User: The target is thermonuclease: MKKLLLLCVFSTTLQAAPLTNFQIIDGDTVHGYIGSEYTEIRLQCIDAPETYPSTQSHGPESTQTLIDLLSYGPVDFQSTGRDQYGRETGYLFVNGYNINQEMVARGAAWNYAYYCGNKFELEQDIAYYSNLGLWEDSAPKDPYCFRKNLDRDFCYYNPENNFVLDD

The starting nanobody is: QVQLVESGGGLVRTGGSLRLSCAASGSNSFILFAKWYRQAPGLQREWIATILSFSYGDYASSVEGRFTGSRENEETVYLYLNNLEPEDTAVYYCEVFDRRTKKSYWGQGTQVTVSS

Predicted structure:
Amino acid sequence: MKKLLLLCVFSTTLQAAPLTNFQIIDGDTVHGYIGSEYTEIRLQCIDAPETYPSTQSHGPESTQTLIDLLSYGPVDFQSTGRDQYGRETGYLFVNGYNINQEMVARGAAWNYAYYCGNKFELEQDIAYYSNLGLWEDSAPKDPYCFRKNLDRDFCYYNPENNFVLDD
Amino acid sequence: QVQLVESGGGLVRTGGSLRLSCAASGSNSFILFAKWYRQAPGLQREWIATILSFSYGDYASSVEGRFTGSRENEETVYLYLNNLEPEDTAVYYCEVFDRRTKKSYWGQGTQVTVSS
């Protein structure tokens, strides 16, 4: 007696699900529904200029950019986990484009290096050297530093510290 | 030193299409972003498109909906010109910002001629 062993191989790729009836809270926070479940979403690997309790330069513009990007079509959410506040973390997609990535490339948010290393560093360089969005300011401050009222060297982007792809 | 070569221009009839190419030479070239310009005879050079790495671009109103940019790889970007009209006749230039050198570079231009 011999049976055929059917091997089910599960992909490690996270599956995206539709996000519906959503409200954009700020440049890195969206609330909405995954199926019937109310879900608070933190866009992973980006850090948007602050809008609450104090407004940072380009905070409202960052929020508006996210509104505009999510208006282009149906929104899908790919969860990567939960943060320390219980929010779902992950990526938003519209028409197959990663919206977290697009926010950084347009200068609407920083690459969040503390949590994600160099994940969107290329996109940040695109925005930085093109003077897009928040990079129109002469000395944009990291949103963490703005919230903490810090003024230290690490509060300011220095692309000379970036990964160099070759040489 | 990064060297750029535009190509893909030519003579095309009204309503036709072309694909312009902007290719960086050098073993370590890395186009961070590109801008396209054109210059008709006797006129000032005008910006027409900025090509970001994600297929999204920003376009002048005169070409939006007809022209589409894309990035082929780290060394090459394209501009697809569709529904061409005689007023699109110009020399087309690309300007690229190279990530490694942190400088902008220009190509020599490629002629596009649109006939009735």

All structures and binding effects discussed here are computed predictions rather than measurements.

Numbering each chain sequentially, what does Phe30Trp in the nanobody's CDR1 do?

Model: Predicted affinity decreases with Phe30Trp. Phe30 rests against Leu122 in a target helix. The larger indole may fit poorly there, but the mutant has no reliable modelled pose from which to read new contacts. The starting design remains the current lead.

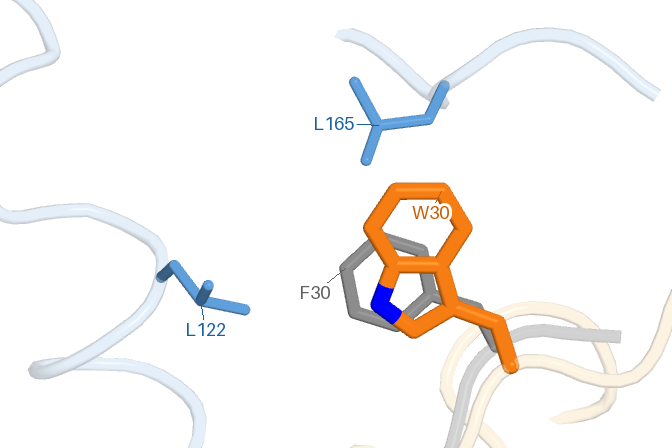
Phe30Trp is shown with the old side chain in gray, the new one in orange, and target residues Leu122 and Leu165 in blue. These views use one predicted model apiece and draw its polar contacts as dashes; only those that persist from model to model count as bonds in the text.

User: What about Leu52Tyr in CDR2?

Model: Leu52Tyr is predicted to improve binding, and this mutant becomes the current lead. Leucine contacts the target's Ile126 and Leu132, while tyrosine keeps both and also reaches Ser130. The longer aromatic side chain probably covers more of this largely nonpolar patch. Elsewhere, the binder's Arg99 gains a contact with target Val164.

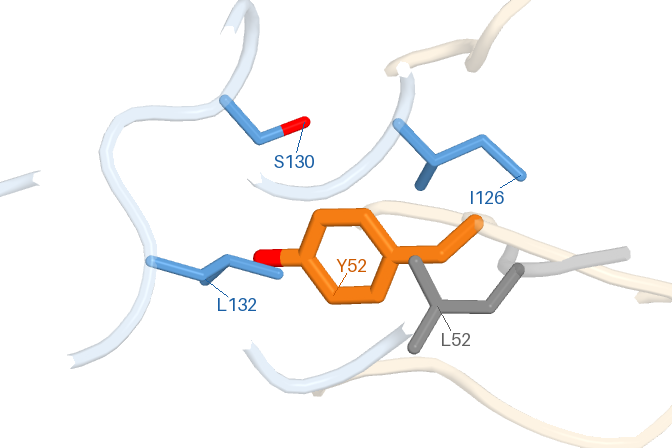
Leu52Tyr is shown with target residues Ile126, Ser130 and Leu132.

User: How does Ser53Thr fare, next door?

Model: Predicted affinity increases, so Ser53Thr is carried forward. Serine only grazes the target's Glu102, and threonine lightly brushes Glu102, Ala105 and Ile126. Threonine keeps the hydroxyl and adds a methyl group, which may fill a little space or steady CDR2, though such faint contacts cannot settle the reason.

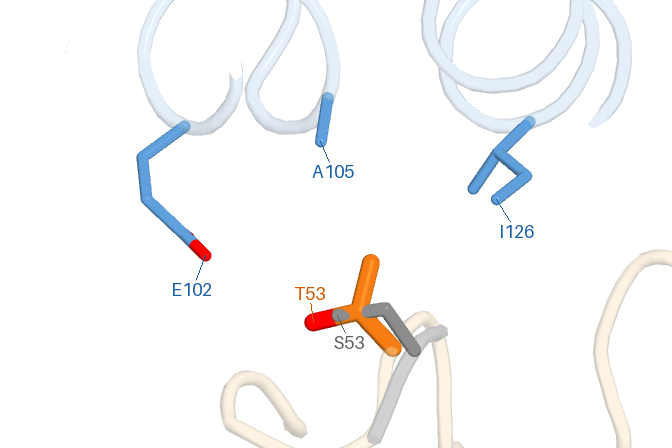
Ser53Thr is shown with target residues Glu102, Ala105 and Ile126.

User: What happens with Tyr56Phe, further along CDR2?

Model: Tyr56Phe is predicted to impair binding, and the current lead keeps its tyrosine. Tyr56 lies against the target's Arg106. Phenylalanine retains that contact and adds target Leu132, so the contacts alone do not explain the decline. The hydroxyl may be useful beside the charged arginine in this version of the loop.

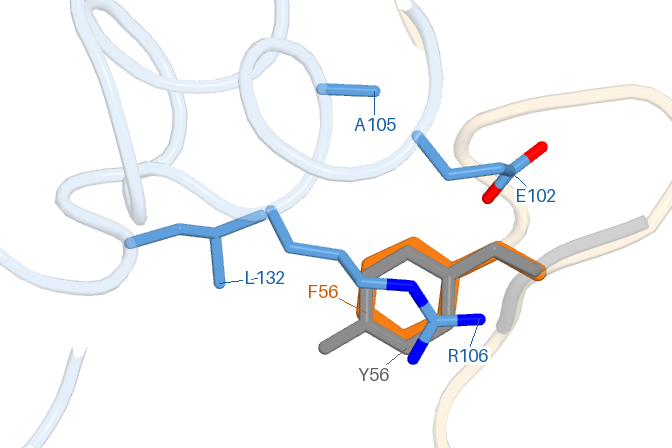
Tyr56Phe is shown with target residues Glu102, Ala105, Arg106 and Leu132.

User: And Tyr56Leu?

Model: This substitution is also predicted to be harmful and is dropped. Leucine still meets the target's Arg106, as tyrosine does. A flat aromatic ring can lie along an arginine side chain, and a smaller, branched aliphatic group may offer a poorer surface.

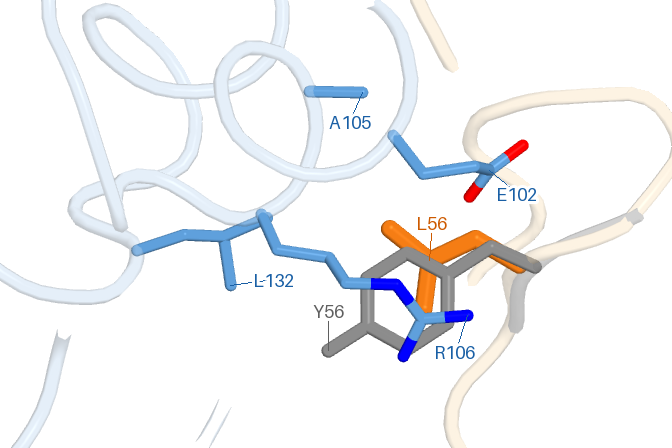
Tyr56Leu is shown with target residues Glu102, Ala105, Arg106 and Leu132.

User: What does Ser55Ala do in the same loop?

Model: Ser55Ala leaves predicted affinity about the same, and the current lead is unchanged. Ser55 touches the target's Tyr97 and hydrogen-bonds to its Glu102. Alanine keeps the Tyr97 contact but cannot make that bond. This suggests the bond has little net value, as is common when water can satisfy the same groups.

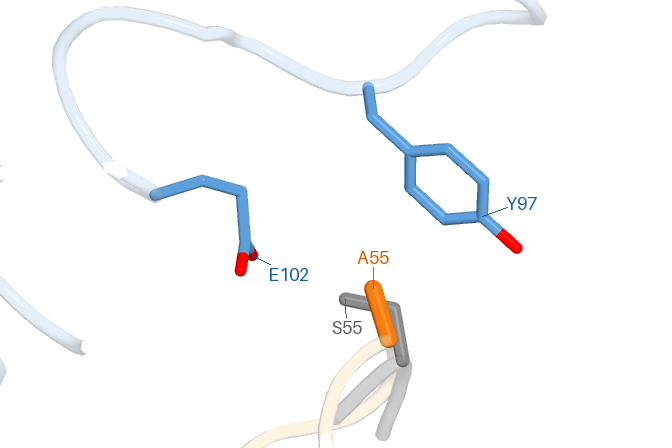
Ser55Ala is shown with target residues Tyr97 and Glu102.

User: Suppose Ser55Ala, Tyr56Phe and Gly57Ile are made together?

Model: Together they are predicted to improve binding, and the triple mutant becomes the current lead. Ala55 gives up serine's hydrogen bond but nestles against the target's Tyr97 and Glu102. Phe56 contacts target Ala105 and Leu132 as well as Arg106. Position 57 makes no lasting target contact as either glycine or isoleucine. Nearby, the binder's Thr53 gains a hydrogen bond to Glu102, while its Phe54 loses close contact with Tyr97.

Alone, Ser55Ala is predicted to be harmless and Tyr56Phe harmful, so context seems to matter. Replacing a flexible glycine may reshape CDR2, but Gly57Ile is not tested alone and cannot be given the credit.

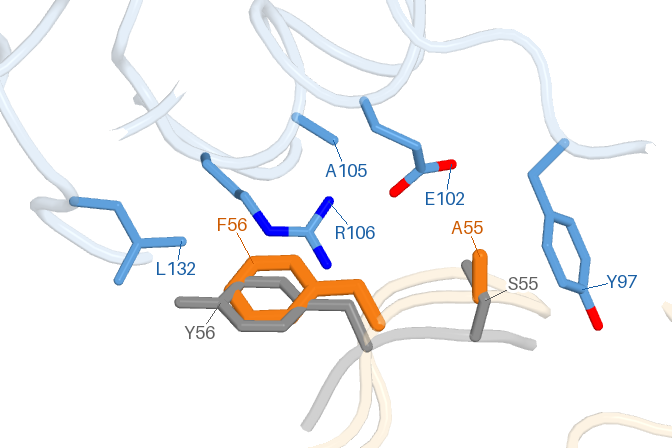
Tyr56Phe and Ser55Ala are shown with target residues Tyr97, Glu102, Ala105, Arg106 and Leu132.

User: Turning to CDR3, what is the effect of Phe97Leu?

Model: Predicted affinity decreases sharply, so the binder keeps Phe97. Both side chains contact Tyr129 on the target helix. The partner is the same, but leucine probably cannot reproduce the broad fit between two aromatic rings.

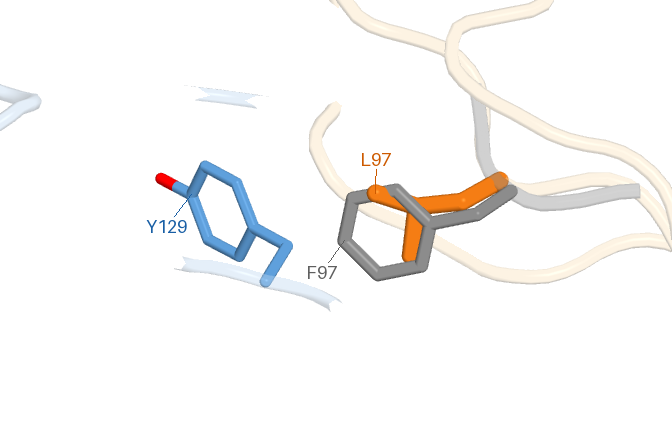
Phe97Leu is shown with target residue Tyr129.

User: Back in CDR2, what about Phe56Asp?

Model: Phe56Asp is predicted to impair binding severely and is discarded. Phe56 sits against the target's Ala105, Arg106 and Leu132, whereas the mutant cannot be placed on the target with confidence. Aspartate might look like a partner for arginine, but a short, charged side chain is probably a poor replacement for a ring that also covers two nonpolar residues.

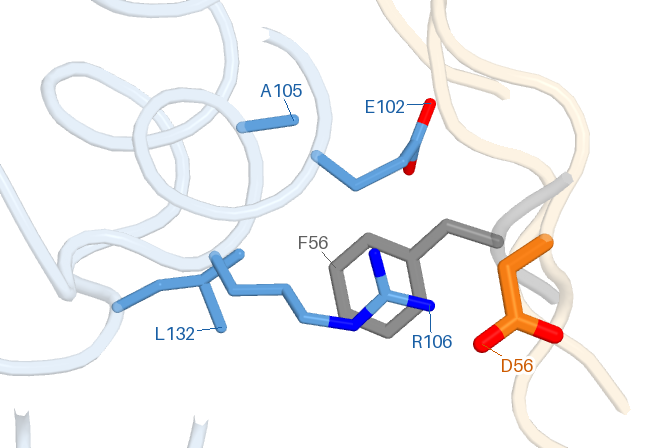
Phe56Asp, laid onto the earlier design's pose, is shown with target residues Glu102, Ala105, Arg106 and Leu132.

User: How does Phe56Trp compare with the current lead?

Model: Its predicted affinity is lower, and Phe56 stays. Tryptophan holds on to the target's Arg106 and Leu132 but loses Ala105. Aromatic character alone seems insufficient, perhaps because the bulkier ring cannot settle as closely against the helix.

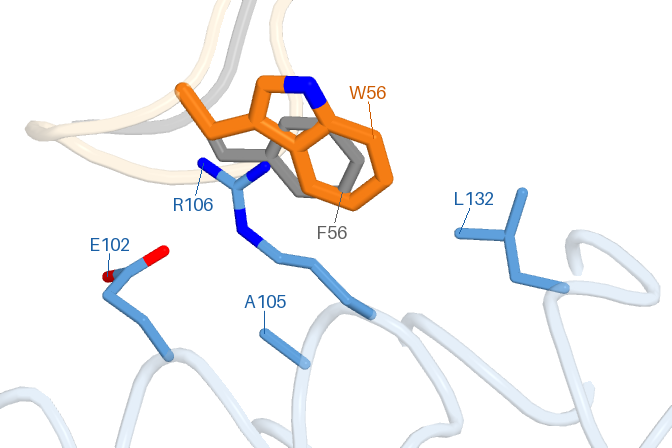
Phe56Trp is shown with target residues Glu102, Ala105, Arg106 and Leu132.

User: What comes of Phe54Leu, also in CDR2?

Model: Phe54Leu is predicted to be helpful and joins the current lead. Either residue only skims the target's Tyr97, and the new contacts appear elsewhere. The backbone of binder Ala55 now hydrogen-bonds to target Arg106, and binder Arg100 meets target Leu165. The benefit may therefore be indirect, with the smaller side chain letting the loops seat better.

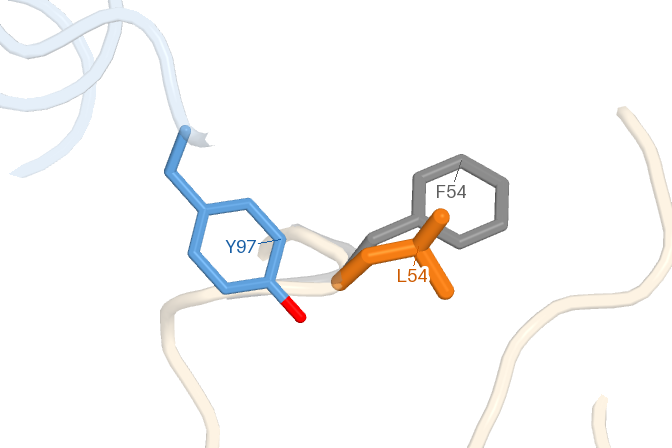
Phe54Leu is shown with target residue Tyr97.

User: What does Phe97Trp do in CDR3?

Model: It decreases predicted affinity and is not kept. Tryptophan contacts the target's Tyr129 just as phenylalanine does, so no lost partner explains the result. Taken with the leucine mutant, this suggests the site prefers a ring of phenylalanine's size and shape.

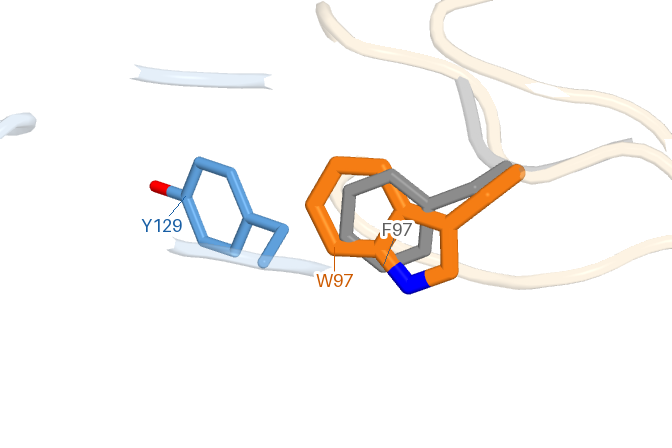
Phe97Trp is shown with target residue Tyr129.

User: And Thr53Ile in CDR2?

Model: Thr53Ile is predicted to be very harmful, so threonine remains. Its hydroxyl hydrogen-bonds to the target's Glu102, while isoleucine has no hydroxyl and merely brushes target Ile126. The binder's Ala55 also loses its contacts with Tyr97 and Glu102 and its backbone bond to Arg106, although binder Leu54 picks up target Leu122. Both side chains are beta-branched, which points to the hydroxyl, or threonine's smaller size, as what holds this stretch of CDR2 in place.

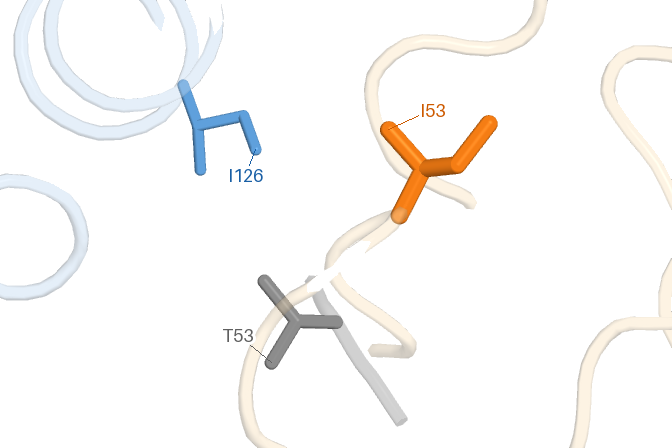
Thr53Ile is shown with target residue Ile126, with the old binder laid onto the new pose.

User: In CDR1, how does Phe33Tyr fare?

Model: Predicted affinity decreases, and the current lead retains Phe33. Both rings lie against the target's Tyr129 and Ser130, but the mutant loses the contact between binder Arg100 and target Leu165. The added hydroxyl may nudge the binder out of position or be costly to shield from water.

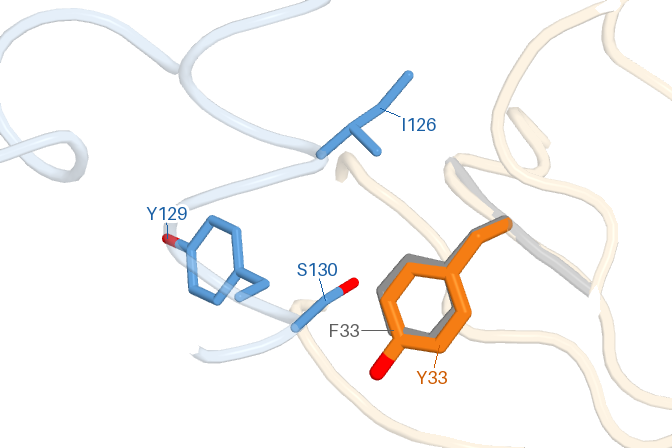
Phe33Tyr is shown with target residues Ile126, Tyr129 and Ser130.

User: What about Phe30Pro?

Model: Phe30Pro is predicted to impair binding and is set aside. Proline keeps phenylalanine's contact with target Leu122, which binder Leu32 now touches too, but binder Phe56 loses target Ala105. Proline offers less surface and restricts the backbone, so it may alter CDR1 enough to disturb the fit of CDR2.

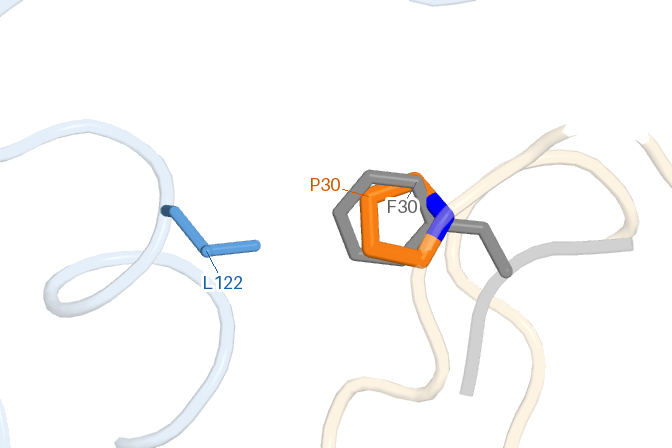
Phe30Pro is shown with target residue Leu122.

User: And Leu32Pro, in the same loop?

Model: Predicted affinity decreases greatly, so Leu32 stays. Leucine fits against Asp125, Ile126 and Tyr129 along one face of the target helix, while the mutant yields no trustworthy pose. Proline probably removes much of that packing and, lacking a backbone amide hydrogen, may also distort the loop.

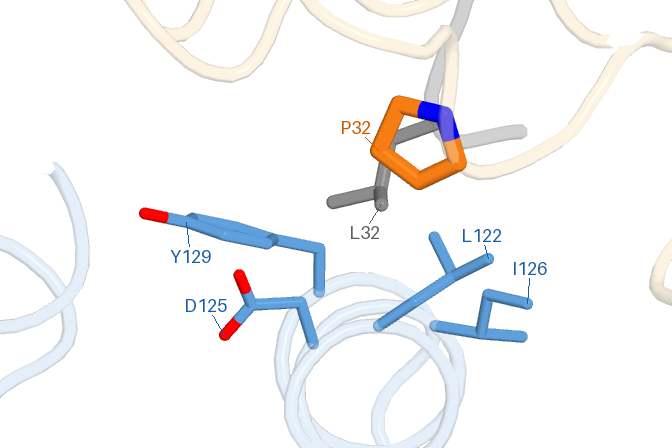
Leu32Pro is shown with target residues Leu122, Asp125, Ile126 and Tyr129.

User: What happens when Phe30Lys, Leu32Phe and Phe56Tyr are combined?

Model: The combination is predicted to impair binding strongly, leaving the current lead in place. Lys30 gives up target Leu122 and only grazes Asp166. Phe32 keeps target Asp125 and Ile126 but trades Tyr129 for Leu122. Tyr56 retains target Arg106 while losing Ala105 and Leu132, and binder Phe33 loses target Ser130. Poorer packing in both CDR1 and CDR2 is a plausible cause, but no single substitution can be blamed.

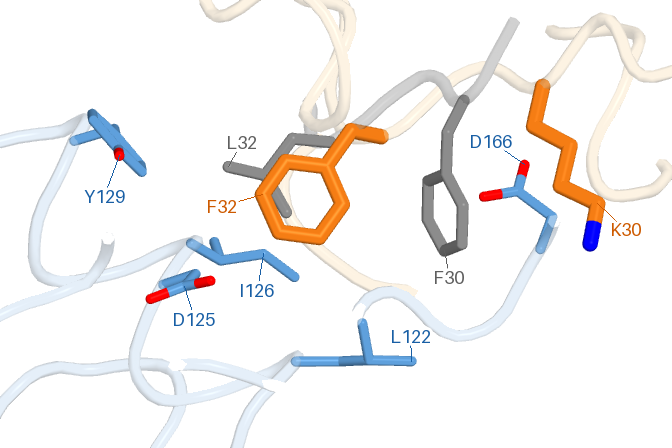
Leu32Phe and Phe30Lys are shown with target residues Leu122, Asp125, Ile126, Tyr129 and Asp166.

User: Which design is best overall?

Model: It is the current lead, carrying Leu52Tyr, Ser53Thr, Phe54Leu, Ser55Ala, Tyr56Phe and Gly57Ile, all in CDR2. It is predicted to bind far better than the starting nanobody, and its interface is modelled with confidence.

Its sequence is: QVQLVESGGGLVRTGGSLRLSCAASGSNSFILFAKWYRQAPGLQREWIATIYTLAFIDYASSVEGRFTGSRENEETVYLYLNNLEPEDTAVYYCEVFDRRTKKSYWGQGTQVTVSS

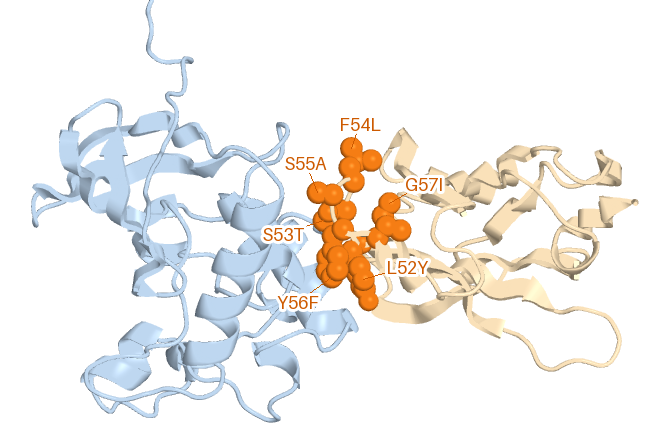
The final complex is shown with the target in pale blue, the binder in pale orange, and side chains that differ from the start as orange spheres.

User: What does this target want from a binder?

Model: The predictions favor closely fitted nonpolar side chains along the target helix that runs through Leu122 and Ser130. The binder's Phe30 covers Leu122, its Leu32 spans Asp125, Ile126 and Tyr129, and its Phe33 and Phe97 both meet Tyr129. CDR3 adds salt bridges from Arg99 to target Glu121 and Asp125 and from Lys102 to target Glu160, while Arg100 rests on target Leu165, though no mutant tests these basic residues.

In CDR2, the predictions favor tyrosine at 52 against target Ile126 and Leu132, threonine at 53 to hydrogen-bond with target Glu102, and leucine over phenylalanine at 54. Ala55, Phe56 and Ile57 are favored as a set, with the Ala55 backbone bonding to target Arg106 and the Phe56 ring covering Ala105, Arg106 and Leu132.

They disfavor tryptophan at binder positions 30, 56 and 97, proline at 30 and 32, tyrosine at 33, and leucine at 56. Among single substitutions, the largest predicted losses come from Leu32Pro, Thr53Ile, Phe56Asp and Phe97Leu, so those positions call for the most care.